Mutating a nanobody against a Paenibacillus phosphopantetheine-binding protein

The starting design is a 126-residue nanobody (VHH) that sits against a mostly helical face of a phosphopantetheine-binding protein from Paenibacillus. Every structure and outcome described here is computed, and none comes from measurement.

Target sequence: MGNVEQIVLNSYRKVLEDSGRDTNVSLDVVIGRNTGLDSLGLVNLMVEIEEALDITLESVLIEIRQSIMLFELVPLVERALKESMS

Starting design: QVQLVESGGGLVQAGDSLRLSCAASGRTRRGAFMGWFRQALGKEREFVAVIDRIFDNTYYTDSVKGRFTISRDNAKNTVYLQMNSLKPEDTAVYYCARNFPGIPRNVDDLSEYAYWGQGTQVTVSS

The two are predicted to dock like this:
Amino acid sequence: MGNVEQIVLNSYRKVLEDSGRDTNVSLDVVIGRNTGLDSLGLVNLMVEIEEALDITLESVLIEIRQSIMLFELVPLVERALKESMS
Amino acid sequence: QVQLVESGGGLVQAGDSLRLSCAASGRTRRGAFMGWFRQALGKEREFVAVIDRIFDNTYYTDSVKGRFTISRDNAKNTVYLQMNSLKPEDTAVYYCARNFPGIPRNVDDLSEYAYWGQGTQVTVSS
């Protein structure tokens, strides 16, 4: 599992733990209320990822908002991380 | 560390409008929520409105819905509260606040907000 992939997964588990949900999950989940990623859950996920990588996700937030599956965030986060290294 | 500076308070008549501003300095990406609480004389400080810096989701206390609008500057270091149709009951010191770390469990809970401004007085006469 890639470094960014593992960070996204760990951040998702923290979001679930904070909301009292089961953390035995993968990235193969639909973003939505049923998976703990309603509006506030997704905000929390973004904050956790930004803190874990010490980056901003601002350049990819529109695409993140349009994502359907959680694994779609991995390449977006990778792009934001690469931009922070420039 | 974050510093918060409010402006825009004053004395107005019922039905008037005011716009409050809160400028933040320091590392602004640490907390997700910023907004306004108020404290009337002899009362507890209460939630008014907050906005998140990620997706600009807004939250309001019921008594101000439809009258107050919270917004954020494109530069993302300043939050505004547009207060329309002001009532004497809106008279209070208005405090800018910001949460840290992460996000609040309940956006309206004062204990979740770690950074506070000095406050700006809003007085609405009848």

Numbering runs sequentially along each chain and follows no antibody scheme. Residues belong to the binder unless marked as the target's.

CDR2 lies on a hydrophobic patch: Ile54 rests against target Val43, Met46, Val47 and Leu61, Phe55 against target Leu42, Val43, Met46, Leu61 and Arg65, and Asp52 against target Val43. Beside them, Arg53 forms a salt bridge with target Glu50, and Asn57 hydrogen-bonds to target Ser39. In CDR1, Arg29 pairs with target Asp54 and Phe33 leans on target Leu40. From CDR3, Ile103 meets target Leu40 and Asn44. Each step mutates the baseline, the best design so far, and is judged against it.

Step 1. D52V/N57R is computed to be strongly unfavorable and is dropped. In the baseline, Asp52 sits against target Val43 and Asn57 bonds to target Ser39, but the mutant cannot be placed reliably on the target. A branched valine or a long, charged arginine may fit poorly where short polar side chains were, though their effects cannot be separated.

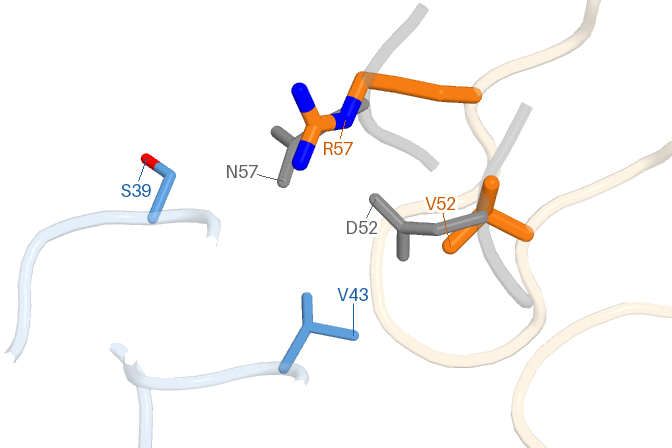
D52V/N57R near target Ser39 and Val43, with old side chains in gray, new ones in orange and target residues in blue. These views use one predicted model apiece and draw its polar contacts as dashes; the text goes by what most predictions agree on, which may be fewer bonds.

Step 2. R30Y/F55Y also comes out heavily unfavorable in the computation. Arg30 only grazes target Glu51, whereas Phe55 covers much of the hydrophobic patch. An added hydroxyl could be costly to bury there, but this is a guess, given the accompanying mutation and the lack of a dependable mutant structure.

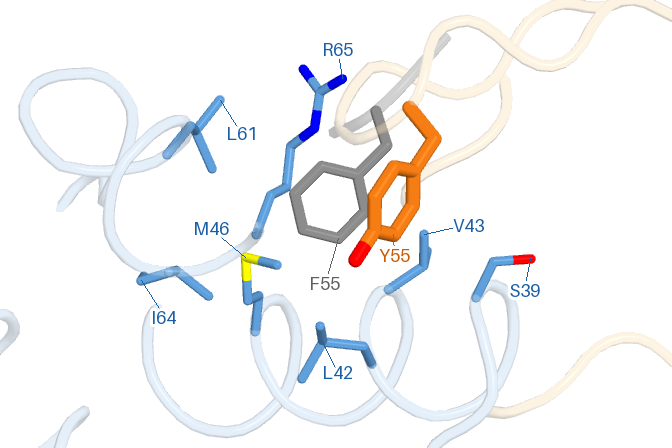
F55Y among target Leu42, Val43, Met46, Leu61 and Arg65.

Step 3. For R30G/I54L, the predicted effect is again very unfavorable. The mutations alter a light touch on target Glu51 and the packing around target Met46 and Val47, and no clear binding mode emerges. Leucine is as large as isoleucine but branches differently, so shape may matter at position 54; glycine could also loosen CDR1.

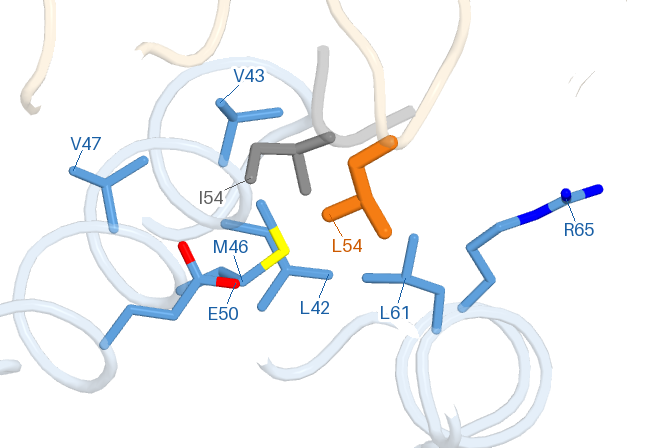
I54L beside target Val43, Met46, Val47 and Leu61.

Step 4. R105H/D109G is computed to be favorable, and both mutations enter the baseline. Neither original residue holds a lasting contact with the target. His105 now brushes target Asp18, while Gly109 stays out of contact. So faint a change does little to explain the gain, and neither mutation can take the credit alone.

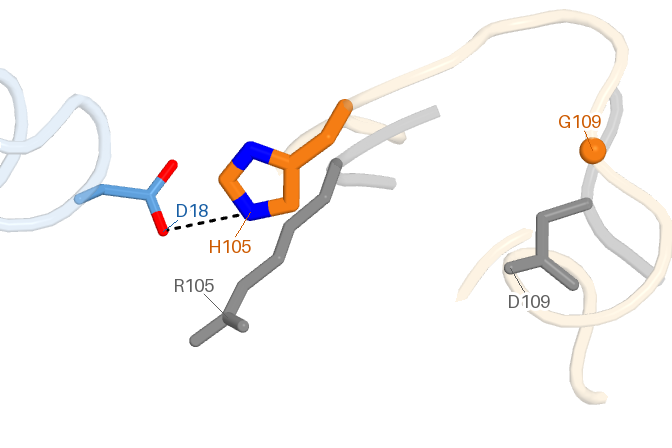
R105H/D109G with target Asp18.

Step 5. On its own, I54T is computed to be sharply unfavorable. The isoleucine's fit against target Val43, Met46, Val47 and Leu61 gives way to an uncertain placement of the whole binder. Threonine keeps the branch near the backbone but is smaller and polar, which suggests that this patch needs the full hydrocarbon side chain.

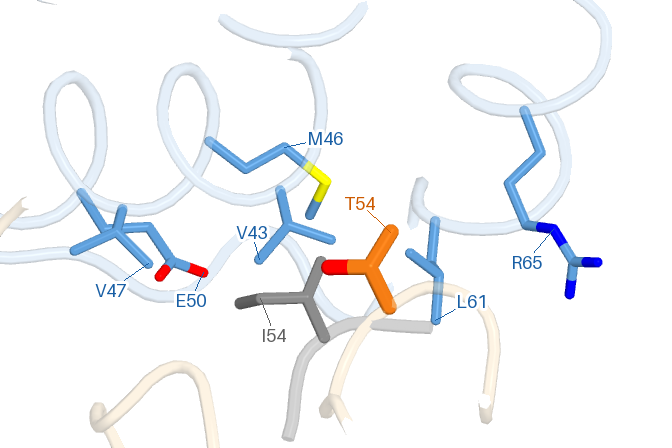
I54T facing target Val43, Met46, Val47 and Leu61.

Step 6. The prediction for F55L/G102S is unfavorable by a wide margin. Leu55 keeps target Leu42 and Val43 and adds target Ser39, but loses target Met46, Leu61 and Arg65, including a backbone hydrogen bond that Phe55 makes to that arginine in the baseline. Ser102 packs against target Val47, which the glycine only skimmed. Elsewhere, target Arg65 picks up the Ile54 backbone and a salt bridge with Asp56, and Phe33 gains target Val43, while Ile54 leaves target Val47 and Ile103 leaves target Leu40. One reading is that the new contacts cannot replace the aromatic ring's broad coverage.

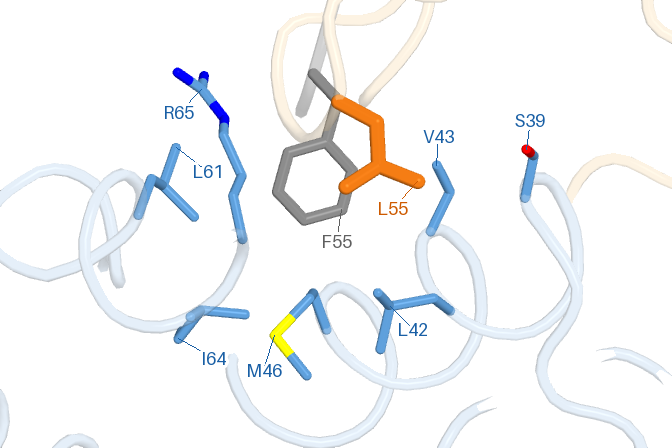
F55L with target Ser39, Leu42, Val43, Met46, Leu61 and Arg65.

Step 7. R53A/Y59F is computed to be highly unfavorable. Alanine cannot keep the salt bridge to target Glu50, and phenylalanine removes the hydroxyl from a tyrosine in faint contact with target Ser39 and Leu40. The lost charge pair seems the likelier cause, but there is no trustworthy mutant complex to inspect.

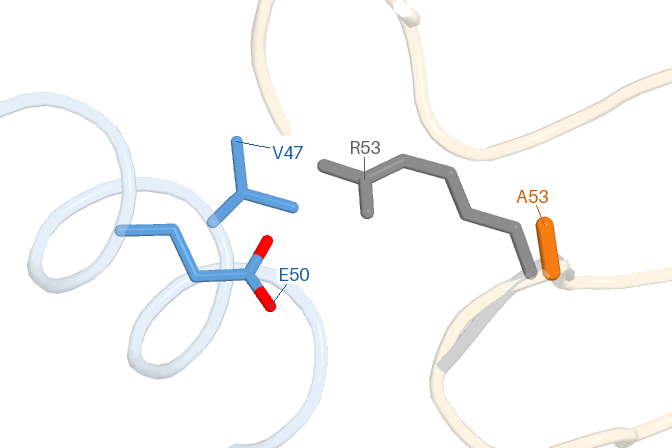
R53A near target Val47 and Glu50.

Step 8. A large unfavorable effect is computed for D56G/H105Q. Position 56 has no stable target contact before or after, and Gln105 brushes target Asp18 just as histidine does. The contacts do not explain the result.

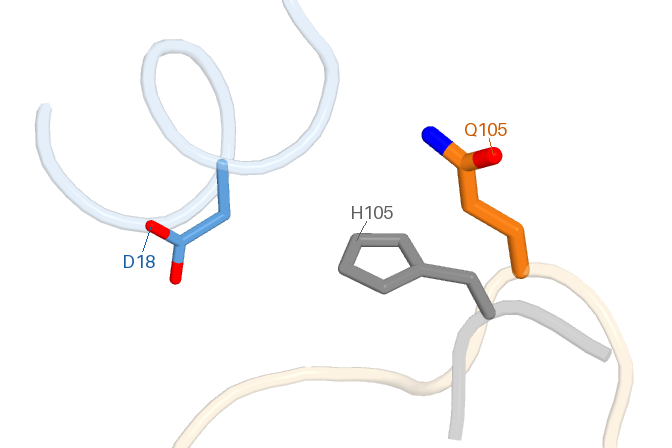
H105Q next to target Asp18.

Step 9. R30Q/Y59R is predicted to be unfavorable, though less severely. In the baseline Arg30 now forms a salt bridge with target Glu51, which glutamine reduces to a glancing contact, and Arg59 gives up the tyrosine's touch on target Ser39 and Leu40. The Phe55 backbone also loses its bond to target Arg65. Phe33 gains target Val43 and Ile103 moves from target Leu40 to target Lys14 and Val15, apparently without making up the difference.

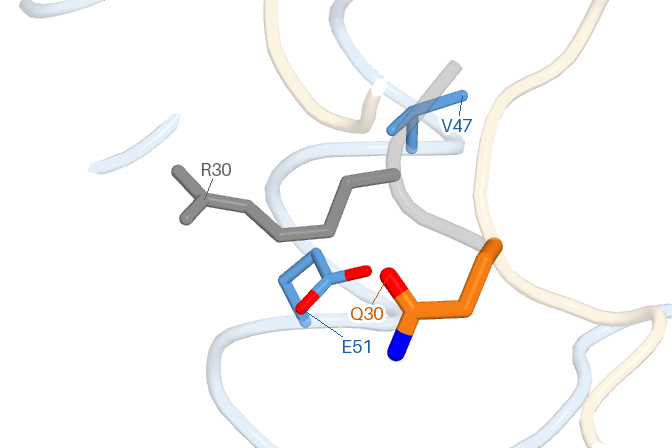
R30Q with target Val47 and Glu51.

Step 10. With R53G/N57S, the computed outcome is strongly unfavorable. The side chains that bond to target Glu50 and Ser39 are both replaced, and the binder finds no well-defined position. Losing Arg53 is the feature shared with step 7, which points toward its salt bridge without isolating it.

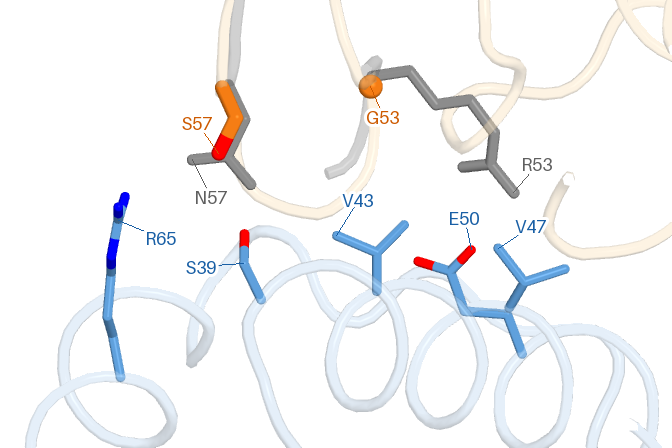
R53G/N57S near target Ser39, Glu50 and Arg65.

Step 11. F33L/F55I is computed to be very unfavorable. It removes the rings lying on target Leu40 and on the patch around target Met46, leaving no credible complex. As in step 6, a smaller aliphatic residue at position 55 may fail to span the patch, although F33L could contribute.

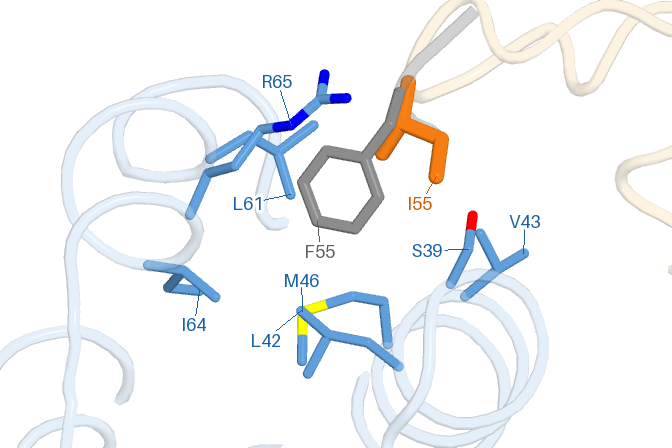
F55I among target Leu42, Val43, Met46, Leu61 and Arg65.

Step 12. The single mutation R30L is computed to be unfavorable. The salt bridge to target Glu51 disappears, and leucine finds no steady partner. Phe33 adds target Val43, and Ile103 trades target Leu40 for target Val15 and Asp18. A hydrophobic side chain probably has little to offer at this acidic edge.

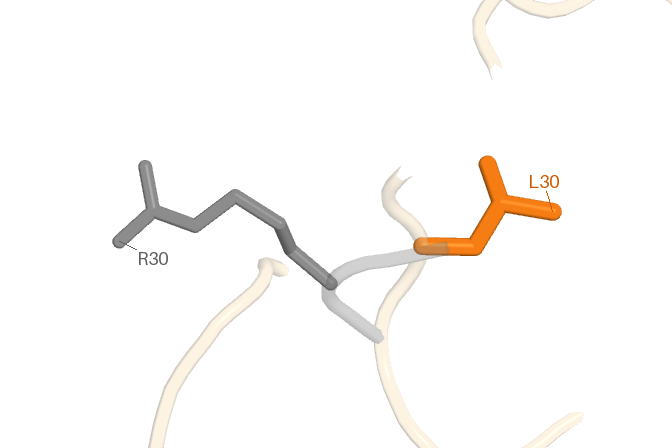
R30L, with no target residue near enough to be drawn.

Step 13. R53M/N57T proves heavily unfavorable in the prediction. The partners of target Glu50 and Ser39 change again, and the mutant's placement is unresolved. Methionine offers much of arginine's length without its charge, so length alone may not suffice, but the threonine could also be responsible.

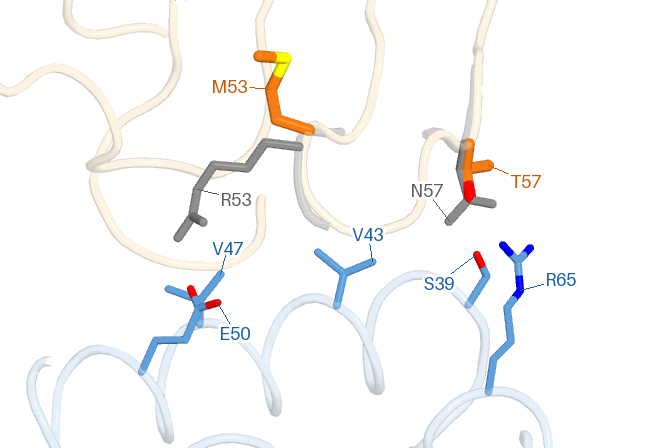
R53M/N57T near target Ser39, Glu50 and Arg65.

Step 14. D52F alone is computed to be strongly unfavorable. Aspartate sits against target Val43, but with phenylalanine no reliable arrangement is found. Although the neighboring surface is hydrophobic, this result and step 1 suggest that the position needs a small polar residue, perhaps to support the CDR2 turn.

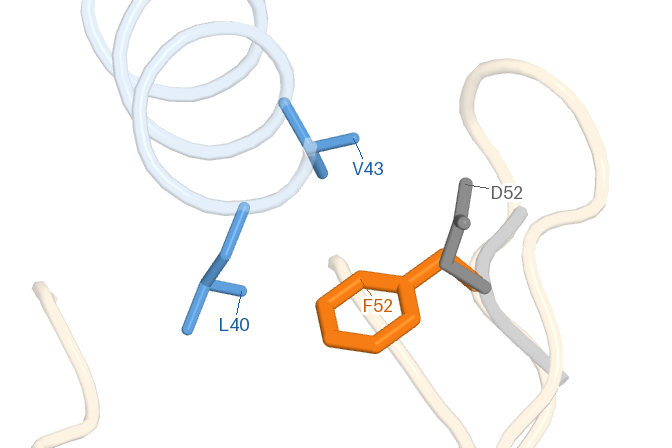
D52F beside target Leu40 and Val43.

Step 15. L110P has a large unfavorable computed effect. Neither residue makes lasting contact with the target, and the shifts elsewhere, Phe33 gaining target Val43 and Ile103 losing target Leu40, hardly account for it. Proline restricts the backbone and may distort CDR3.

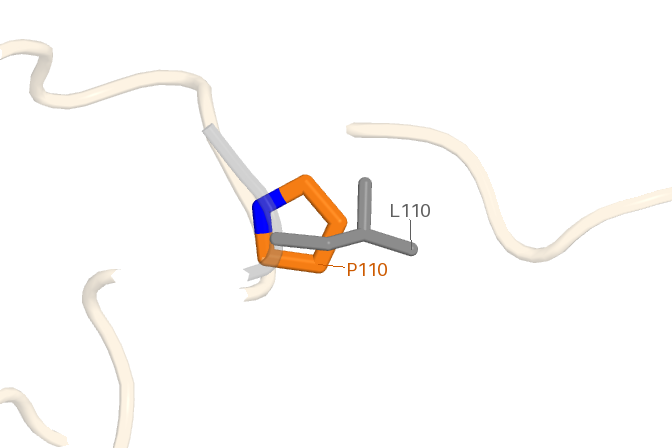
L110P, with no target residue within drawing range.

Step 16. I54V is computed to be sharply unfavorable. Valine is just one carbon smaller, yet the fit against target Val43, Met46, Val47 and Leu61 is no longer modelled with confidence. Together with the leucine and threonine variants, this suggests that both the reach and the shape of isoleucine matter.

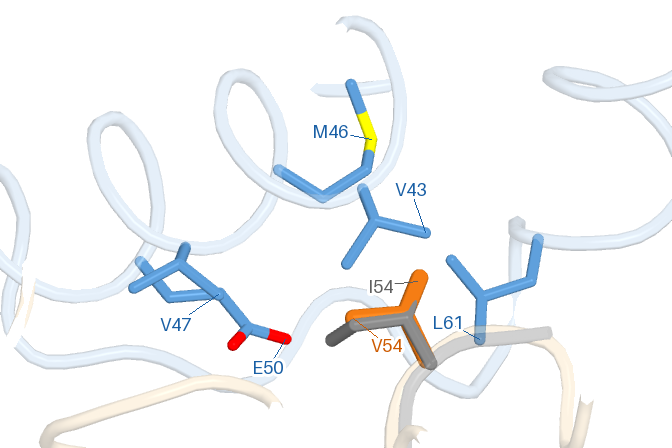
I54V facing target Val43, Met46, Val47 and Leu61.

Step 17. P104L is computed to be favorable and joins the baseline. Proline only skims target Leu40, whereas Leu104 makes a backbone hydrogen bond to target Asn44. Ile103 shifts from target Leu40 to target Lys14 and Val15, and Phe33 adds target Val43. Those shifts also occur in the unfavorable step 9, so the new bond is the likelier explanation. Replacing proline frees a backbone NH and relaxes the loop, which may matter more than the leucine side chain.

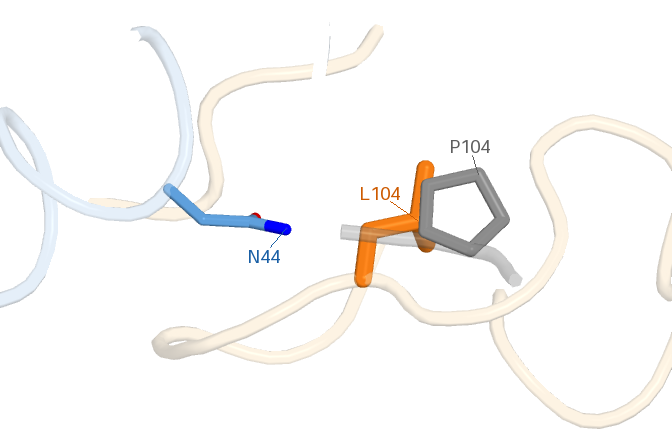
P104L next to target Asn44.

Step 18. Y59R, this time alone, is unfavorable in the computation and is not kept. The tyrosine's light contact with target Ser39 and Leu40 is lost, and arginine establishes nothing in its place. A flat ring may suit this rim better than a flexible charged chain, and the same mutation may explain part of step 9.

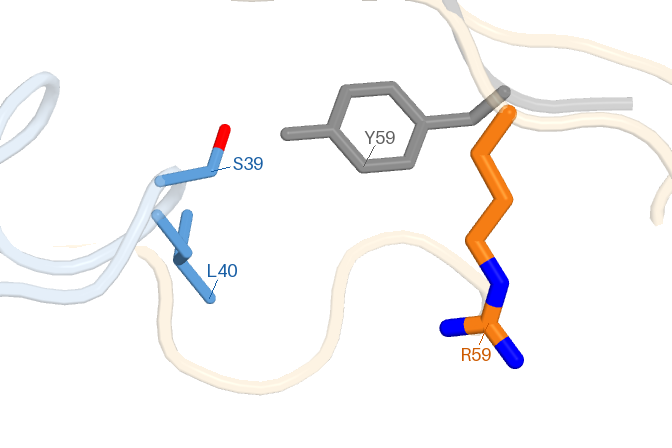
Y59R near target Ser39 and Leu40.

Step 19. R30S/D56S is computed to be favorable, and both mutations are kept. In the baseline, Arg30 has slipped back to a faint touch on target Glu51, so there is no salt bridge to lose. Neither serine holds a steady target contact, nor does Asp56 before the change. The contacts leave the gain unexplained, and it belongs to the pair.

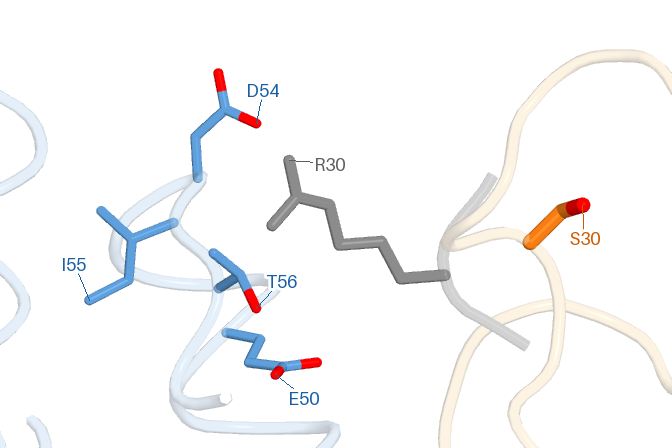
R30S with target Glu50, Asp54, Ile55 and Thr56.

The best design overall carries R30S/D56S/P104L/R105H/D109G and is computed to be far more favorable than the start, with a confidently predicted interface.

Final design: QVQLVESGGGLVQAGDSLRLSCAASGRTRSGAFMGWFRQALGKEREFVAVIDRIFSNTYYTDSVKGRFTISRDNAKNTVYLQMNSLKPEDTAVYYCARNFPGILHNVDGLSEYAYWGQGTQVTVSS

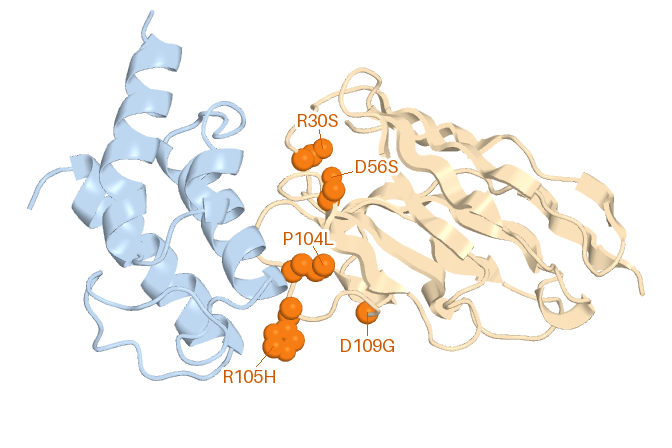
The whole final complex, with the target in pale blue, the binder in pale orange and side chains that differ from the start as orange spheres.

Against this target, the predictions favor a closely fitted CDR2 core: isoleucine at 54 on target Val43, Met46 and Leu61, and phenylalanine at 55 spanning the same patch out to target Leu42 and Arg65. Around it they favor keeping the short Asp52, a positive Arg53 opposite target Glu50, and the polar Asn57, which finally bonds to target Arg65. The evidence for positions 53, 55 and 57 comes only from paired mutations. Phe33 on target Leu40 and Val43 and Tyr59 at the rim remain aromatic, and Arg29, never mutated, keeps its salt bridge to target Asp54.

CDR3 offers more room for predicted gains. In the final model, Ile103 packs against target Lys14, Val15, Asp18, Asn44 and Glu48, the Leu104 backbone bonds to target Asn44, His105 hydrogen-bonds to target Asp18, and Val107 covers target Leu40. Outside that loop, serines at 30 and 56 are favored together. The predictions argue against reshaping the side chains at 54 and 55, even conservatively, and against a hydrophobic residue at 52, loss of charge at 53, leucine at 30, arginine at 59, or proline at 104 or 110.